Designing a minibinder against the transcription antiterminator LicT

An arginine stands out in the binding site on LicT, a transcription antiterminator from Dorea. It projects from a helix rich in aromatic side chains, and the site continues across a hydrophobic patch bordered by charged residues. The starting binder is a helical protein of 73 residues that meets this surface mainly with its first and third helices.

Target sequence: MHIVSAELGNGSNVDVNKITKLINAVLQIVRIHFKIEFNEKSISYERFLTHLKFFATRVFDNTIYQDSMQEIYKVLIEENEYAYSGVRKIVEYIEKQYSYKLTIDERLYLLIHIKRILDEQSE

Starting binder: SKYEIIVEAARRALEQAERRYGGDPAARDLLAALRRAFERLAGAPRFSLEDLDEFTSAFRVTRDTMERRFRAQ

In silico complex, binder last:
Amino acid sequence: MHIVSAELGNGSNVDVNKITKLINAVLQIVRIHFKIEFNEKSISYERFLTHLKFFATRVFDNTIYQDSMQEIYKVLIEENEYAYSGVRKIVEYIEKQYSYKLTIDERLYLLIHIKRILDEQSE
Amino acid sequence: SKYEIIVEAARRALEQAERRYGGDPAARDLLAALRRAFERLAGAPRFSLEDLDEFTSAFRVTRDTMERRFRAQ
């Protein structure tokens, strides 16, 4: 049984240890649950590992994006309280009626476009 | 300033996209457009909601296009 080391070719300061730990955990879950050993020379294993490396990178990179968009959203709601009051009502309605929690992208989209509509009304 | 906070947050998002997709030639034009949208936002004499909208839209297009491409493989 081999421990997989992740190597990223993007030149960033990504936390390789976190990515490697996630990859190895997934591989171990599969081996133990299904009681198998991987054929590490097969094309199927190579493709699985390639996609798993990309998936693991995506899991951790989403945090940076989410934090960045949340920071922008926080600034905009403080600067645009009236538009934000409408966004809150929309968010509350959708969450209650459809049990759907809007993502940061969806909340930011609403705020930006509602603010643009309101600004056009005052011109 | 609040504008500087927005610009730095956008810069972090741009740099993340460039790290994640920059090794794929299919992303070249998408990342170039995203960087241009960032430069308009960052280089403007004052905050523009239109510049922010263009940046966040370009980011979504880049991410969604590249993730569909990855899943299709």

All structures here, and all verdicts on whether binding rises, falls or holds, are computed rather than measured. Each mutant carries substitutions in the binder and is compared with the baseline, the best design so far.

1. Changing leucine 52 to tryptophan and phenylalanine 70 to glutamate gives a mutant far inferior by the score. In the baseline, Leu52 of helix 3 rests against target Ile72, Leu76 and Ile112, and binder Phe70 against target Phe54. The mutant cannot be placed reliably. The indole may be too bulky, or the carboxylate unsuited to an aromatic neighbor.

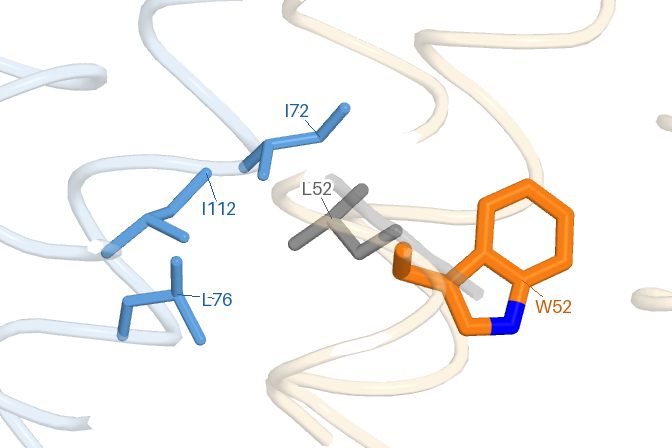
Leucine 52 to tryptophan, with the old side chain gray, the new one orange and target Ile72, Leu76 and Ile112 blue. These views use one predicted model apiece and draw its polar contacts as dashes; a bond that most other predictions lack is treated as absent in the text.

2. Phenylalanine 59 to tyrosine leaves the score about level. The binder shifts, and this helix 3 ring exchanges target Tyr65 for Met69. Binder Asp53 gains a salt bridge to target Arg47, while helix 1 loses contacts with target Ser68 and Asp61. Gains and losses seem to cancel, and the baseline stands.

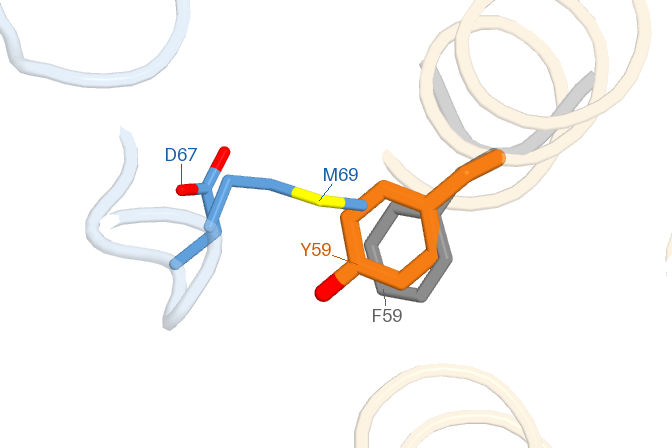
Phenylalanine 59 to tyrosine, beside target Asp67 and Met69.

3. With leucine 52 to tyrosine and glutamine 73 to asparagine, the mutant is far inferior by the score. No dependable binding arrangement emerges. Since the binder's terminal Gln73 has no steady partner, suspicion falls on position 52, where a large polar ring probably fits the aliphatic patch poorly.

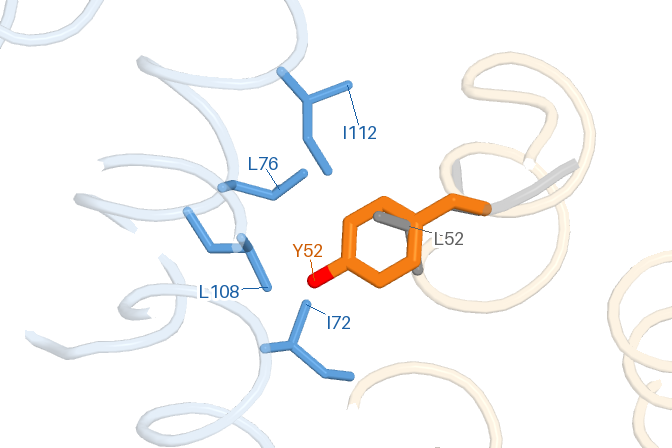
Leucine 52 to tyrosine, among target Ile72, Leu76, Leu108 and Ile112.

4. Alanine 10 to proline, together with arginine 20 to aspartate, proves far inferior by the score. Both lie in helix 1, where Ala10 grazes target Ile72 and Arg20 sits near the like charge of target Arg58. Aspartate could relieve that repulsion, but proline lacks the amide hydrogen a helix needs, which may explain why the mutant's placement is uncertain.

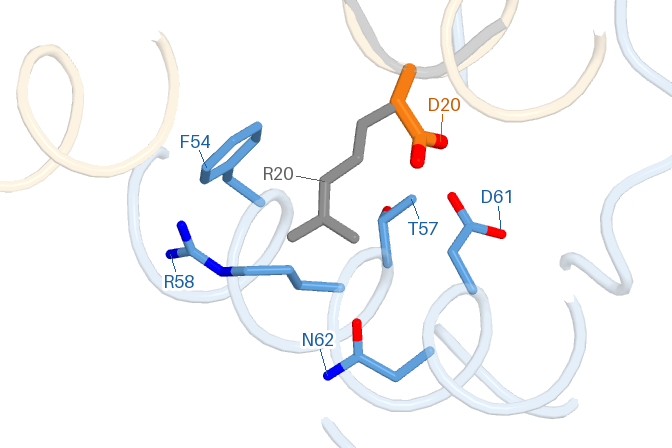
Arginine 20 to aspartate, near target Phe54, Arg58 and Asp61.

5. The mutant combining phenylalanine 47 to tryptophan and aspartate 53 to asparagine is inferior by the score. In the baseline, loop residue Phe47 touches target Leu76, while Asp53 of helix 3 hydrogen-bonds to target His113 and pairs with Arg116. The new complex is uncertain. A neutral amide cannot keep the salt bridge, although the larger ring may also contribute.

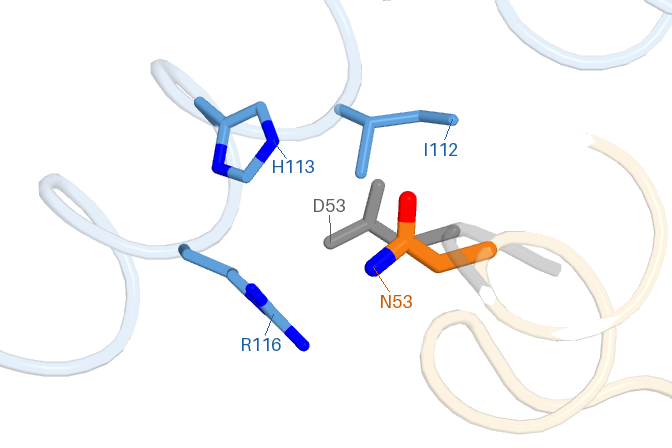
Aspartate 53 to asparagine, with target Ile112, His113 and Arg116.

6. Arginine 12 to phenylalanine and glutamate 67 to aspartate are jointly far inferior by the score. Both original residues form salt bridges, Arg12 from helix 1 to target Glu71, and Glu67 from helix 3 to target Arg58. Removing one charge and shortening the other's reach plausibly explains the lack of a convincing complex.

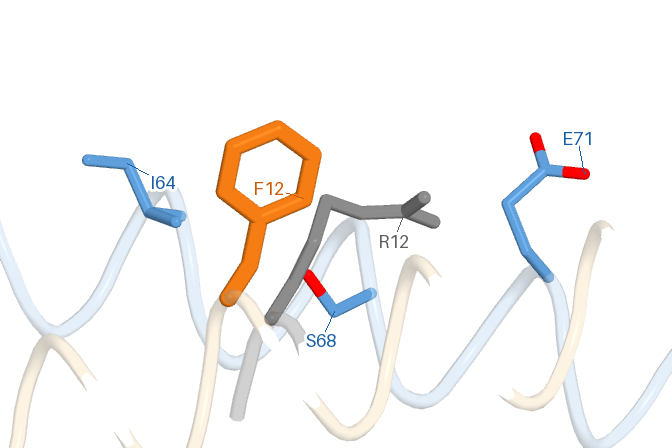
Arginine 12 to phenylalanine, facing target Ile64, Ser68 and Glu71.

7. Arginine 20 to histidine is roughly equivalent by the score. The substitution takes a positive charge away from target Arg58, and the imidazole hydrogen-bonds to target Asp15 and Asp61. These seemingly favorable contacts do not explain the flat result, and the starting design remains the baseline.

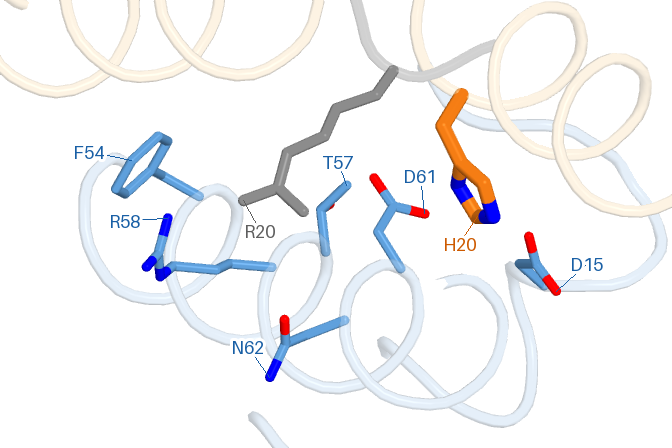
Arginine 20 to histidine, near target Asp15, Arg58 and Asp61.

8. Changing phenylalanine 59 to histidine and arginine 63 to leucine gives a mutant far superior by the score. Whereas binder Phe59 leans on target Tyr65, His59 hydrogen-bonds to target Ser68 and Tyr109 and lies against Met69. One turn along helix 3, Leu63 gives up the arginine's salt bridge to target Asp105 and only brushes Tyr65 and Gln66. The binder shifts, bringing its Asp53 to target Arg47 while its Ala9 loses contacts with target Ser68 and Glu71. A compact ring with two polar nitrogens may suit the two target hydroxyls, but neither substitution is tested alone. Both enter the baseline.

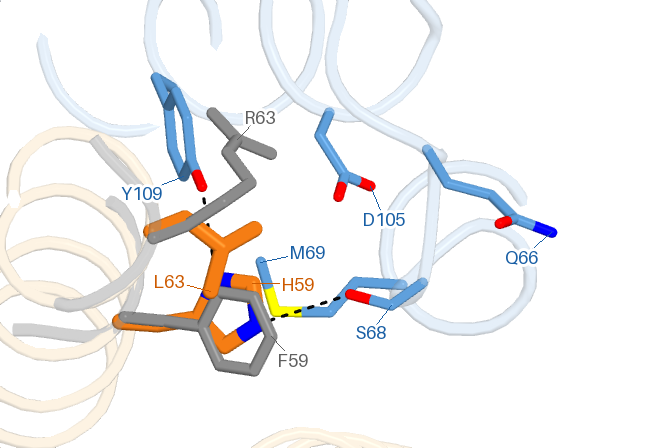
Phenylalanine 59 to histidine and arginine 63 to leucine, with target Gln66, Ser68, Met69, Asp105 and Tyr109.

9. Alanine 10 to proline, now on its own, is far inferior by the score. The alanine has only a glancing contact with target Ile72 to lose, yet the mutant finds no reliable position. Distortion of helix 1 is the likely cause, and could also account for mutant 4.

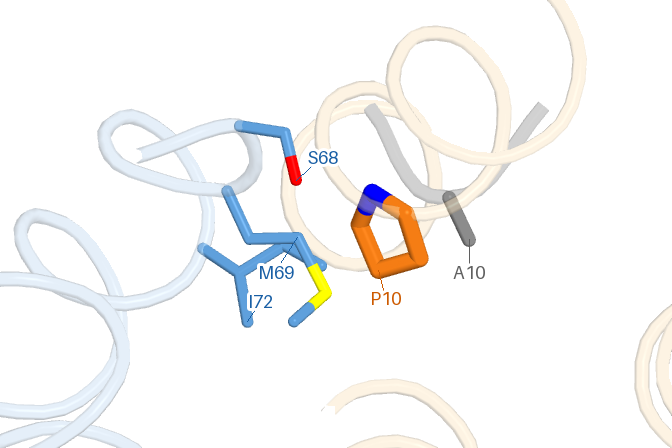
Alanine 10 to proline, opposite target Ser68, Met69 and Ile72.

10. Arginine 68 to phenylalanine makes little difference to the score. Near the end of helix 3, the arginine skims target Gly9 and Thr57, whereas the ring settles against target Gly11 and Ser12. Such small residues presumably bury little of it, and the substitution is not kept.

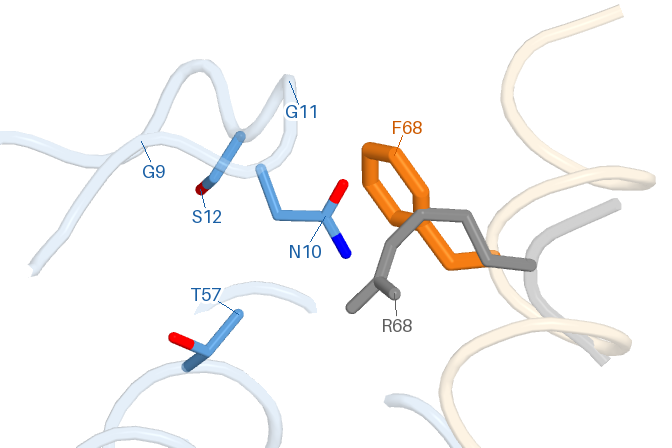
Arginine 68 to phenylalanine, alongside target Gly9 through Ser12 and Thr57.

11. Arginine 60 to asparagine is superior by the score. Arg60 of helix 3 lies among target His51, Phe54 and Tyr109, with its charge close to target Arg58. Asparagine keeps the Tyr109 contact and hydrogen-bonds to Arg58. Trading repulsion for attraction apparently outweighs the reduced packing and a lost hydrogen bond between binder Ser57 and target His51. Asn60 joins the baseline.

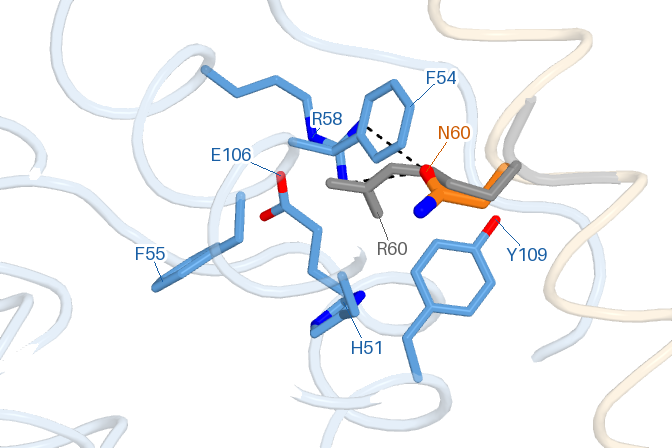
Arginine 60 to asparagine, among target His51, Phe54, Arg58 and Tyr109.

12. With glutamate 50 to aspartate and leucine 52 to glutamate, the mutant is far inferior by the score. Baseline Glu50, early in helix 3, touches target Arg116, but the mutant's contacts cannot be trusted. Burying a charge in place of Leu52 is probably costly. All three replacements of this leucine fare badly, though each comes with a second substitution.

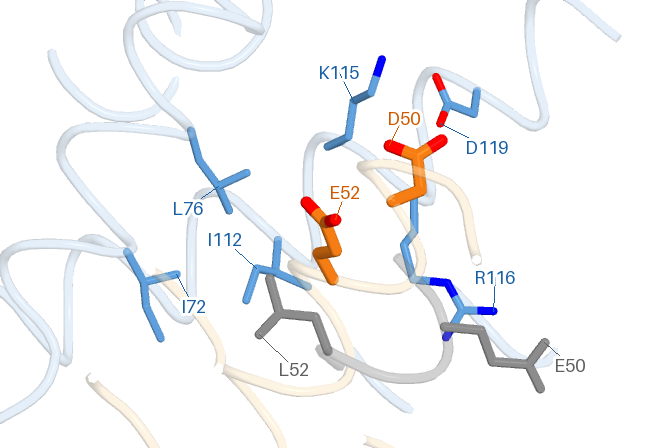
Glutamate 50 to aspartate and leucine 52 to glutamate, near target Ile72, Leu76, Ile112 and Arg116.

13. Alanine 9 to glycine, paired with asparagine 60 to glutamate, is superior by the score. In helix 1, Gly9 keeps only a trace of the alanine's packing against target Ile72. Binder Glu60 forms a salt bridge with target Arg58, hydrogen-bonds to His51 and packs against Phe54 and Tyr109. The progression from positive to neutral to negative suggests that complementing Arg58 helps, although the glycine may share the credit. Both are carried forward.

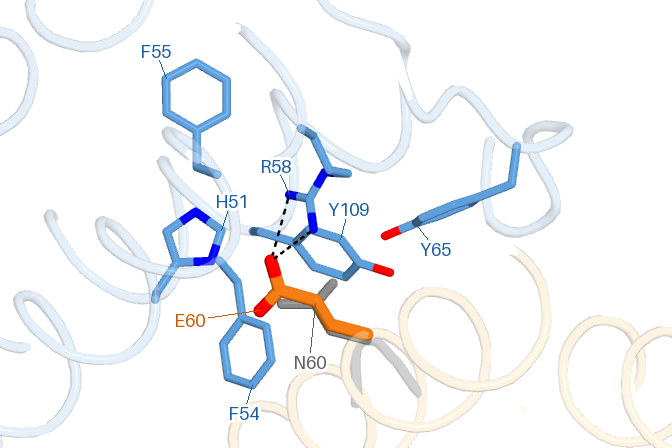
Asparagine 60 to glutamate, among target His51, Phe54, Arg58 and Tyr109.

14. Glutamine 16 to lysine scores about the same as the baseline. The helix 1 glutamine hardly reaches the target loop, whereas lysine contacts target Gln66 and hydrogen-bonds to the backbone of Asp67. Binder Asp64 meanwhile trades packing against target Phe54 and Arg58 for Tyr65, perhaps offsetting any gain. Glutamine stays.

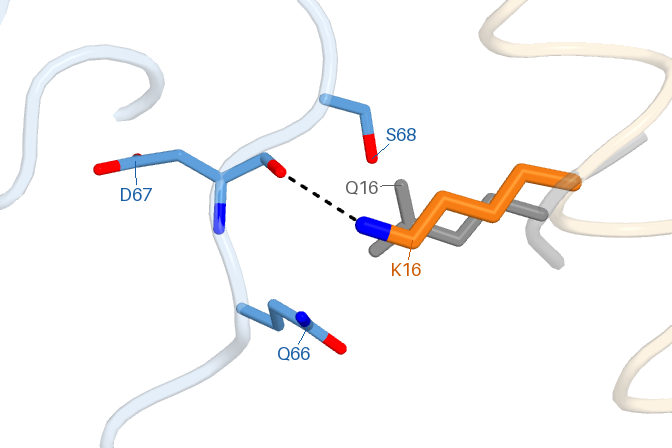
Glutamine 16 to lysine, beside target Gln66, Asp67 and Ser68.

15. Glutamate 54 to leucine is far inferior by the score. The salt bridge from this helix 3 position to target Arg47 disappears, and the binder docks differently, with Leu54 against target Tyr65, Met69, Leu108 and Tyr109. The glutamate may help set the orientation, while an exposed leucine may invite a competing one.

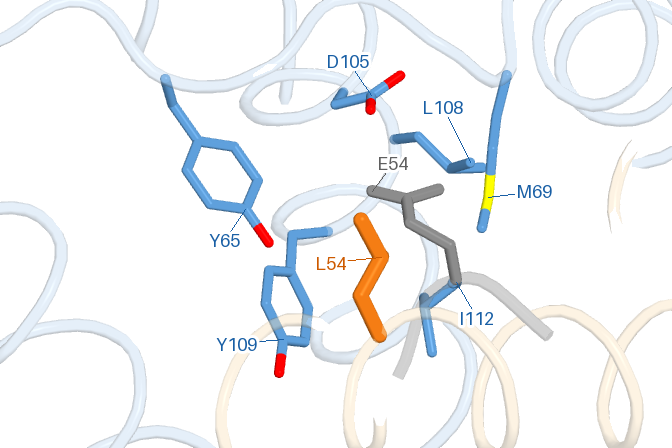
Glutamate 54 to leucine, with target Tyr65, Met69, Leu108 and Tyr109.

16. Aspartate 29 to glutamate and leucine 34 to lysine leave the score essentially unchanged. Neither helix 2 position makes steady contact with the target, before or after. Elsewhere, binder His59 loses both hydrogen bonds while binder Gln16 gains one to target Ser68, a caution against attributing too much to individual modelled bonds. The baseline is retained.

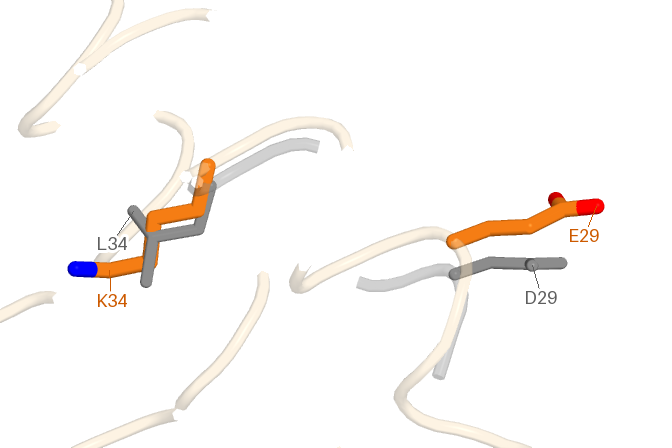
Aspartate 29 to glutamate and leucine 34 to lysine, with no target residue close enough to draw.

The best design is mutant 13, which is far superior to the start by the score and has a confidently predicted interface. It differs from the start by Gly9, His59, Glu60 and Leu63.

Final binder: SKYEIIVEGARRALEQAERRYGGDPAARDLLAALRRAFERLAGAPRFSLEDLDEFTSAHEVTLDTMERRFRAQ

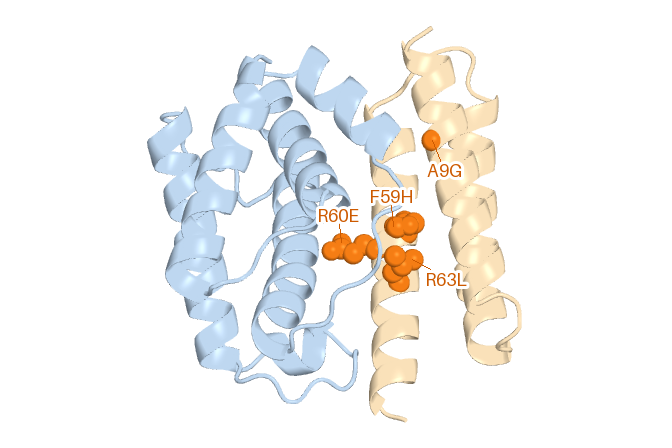
The final complex, with the target pale blue, the binder pale orange and the substituted side chains as orange spheres.

The predictions favor a binder that covers target Ile72, Val75, Leu76 and Ile112 with aliphatic side chains, here Ile5, Ile6, Leu49 and Leu52. Complementary charges surround this patch: binder Lys2 and Arg12 meet target Glu79 and Glu71, binder Asp53 and Glu54 meet target Arg47, and Asp53 also reaches target Arg116. Opposite target Arg58, binder position 60 is best served by a hydrogen-bond acceptor, probably an acidic one, with binder Asp64 adding a second salt bridge. Histidine at 59 and leucine at 63 are favored as a pair.

The predictions disfavor proline within helix 1, arginine at binder position 60 and leucine in place of Glu54. On the weaker evidence of double mutants, they also argue against aromatic or charged replacements for Leu52, and against removing the charges of Arg12 and Asp53.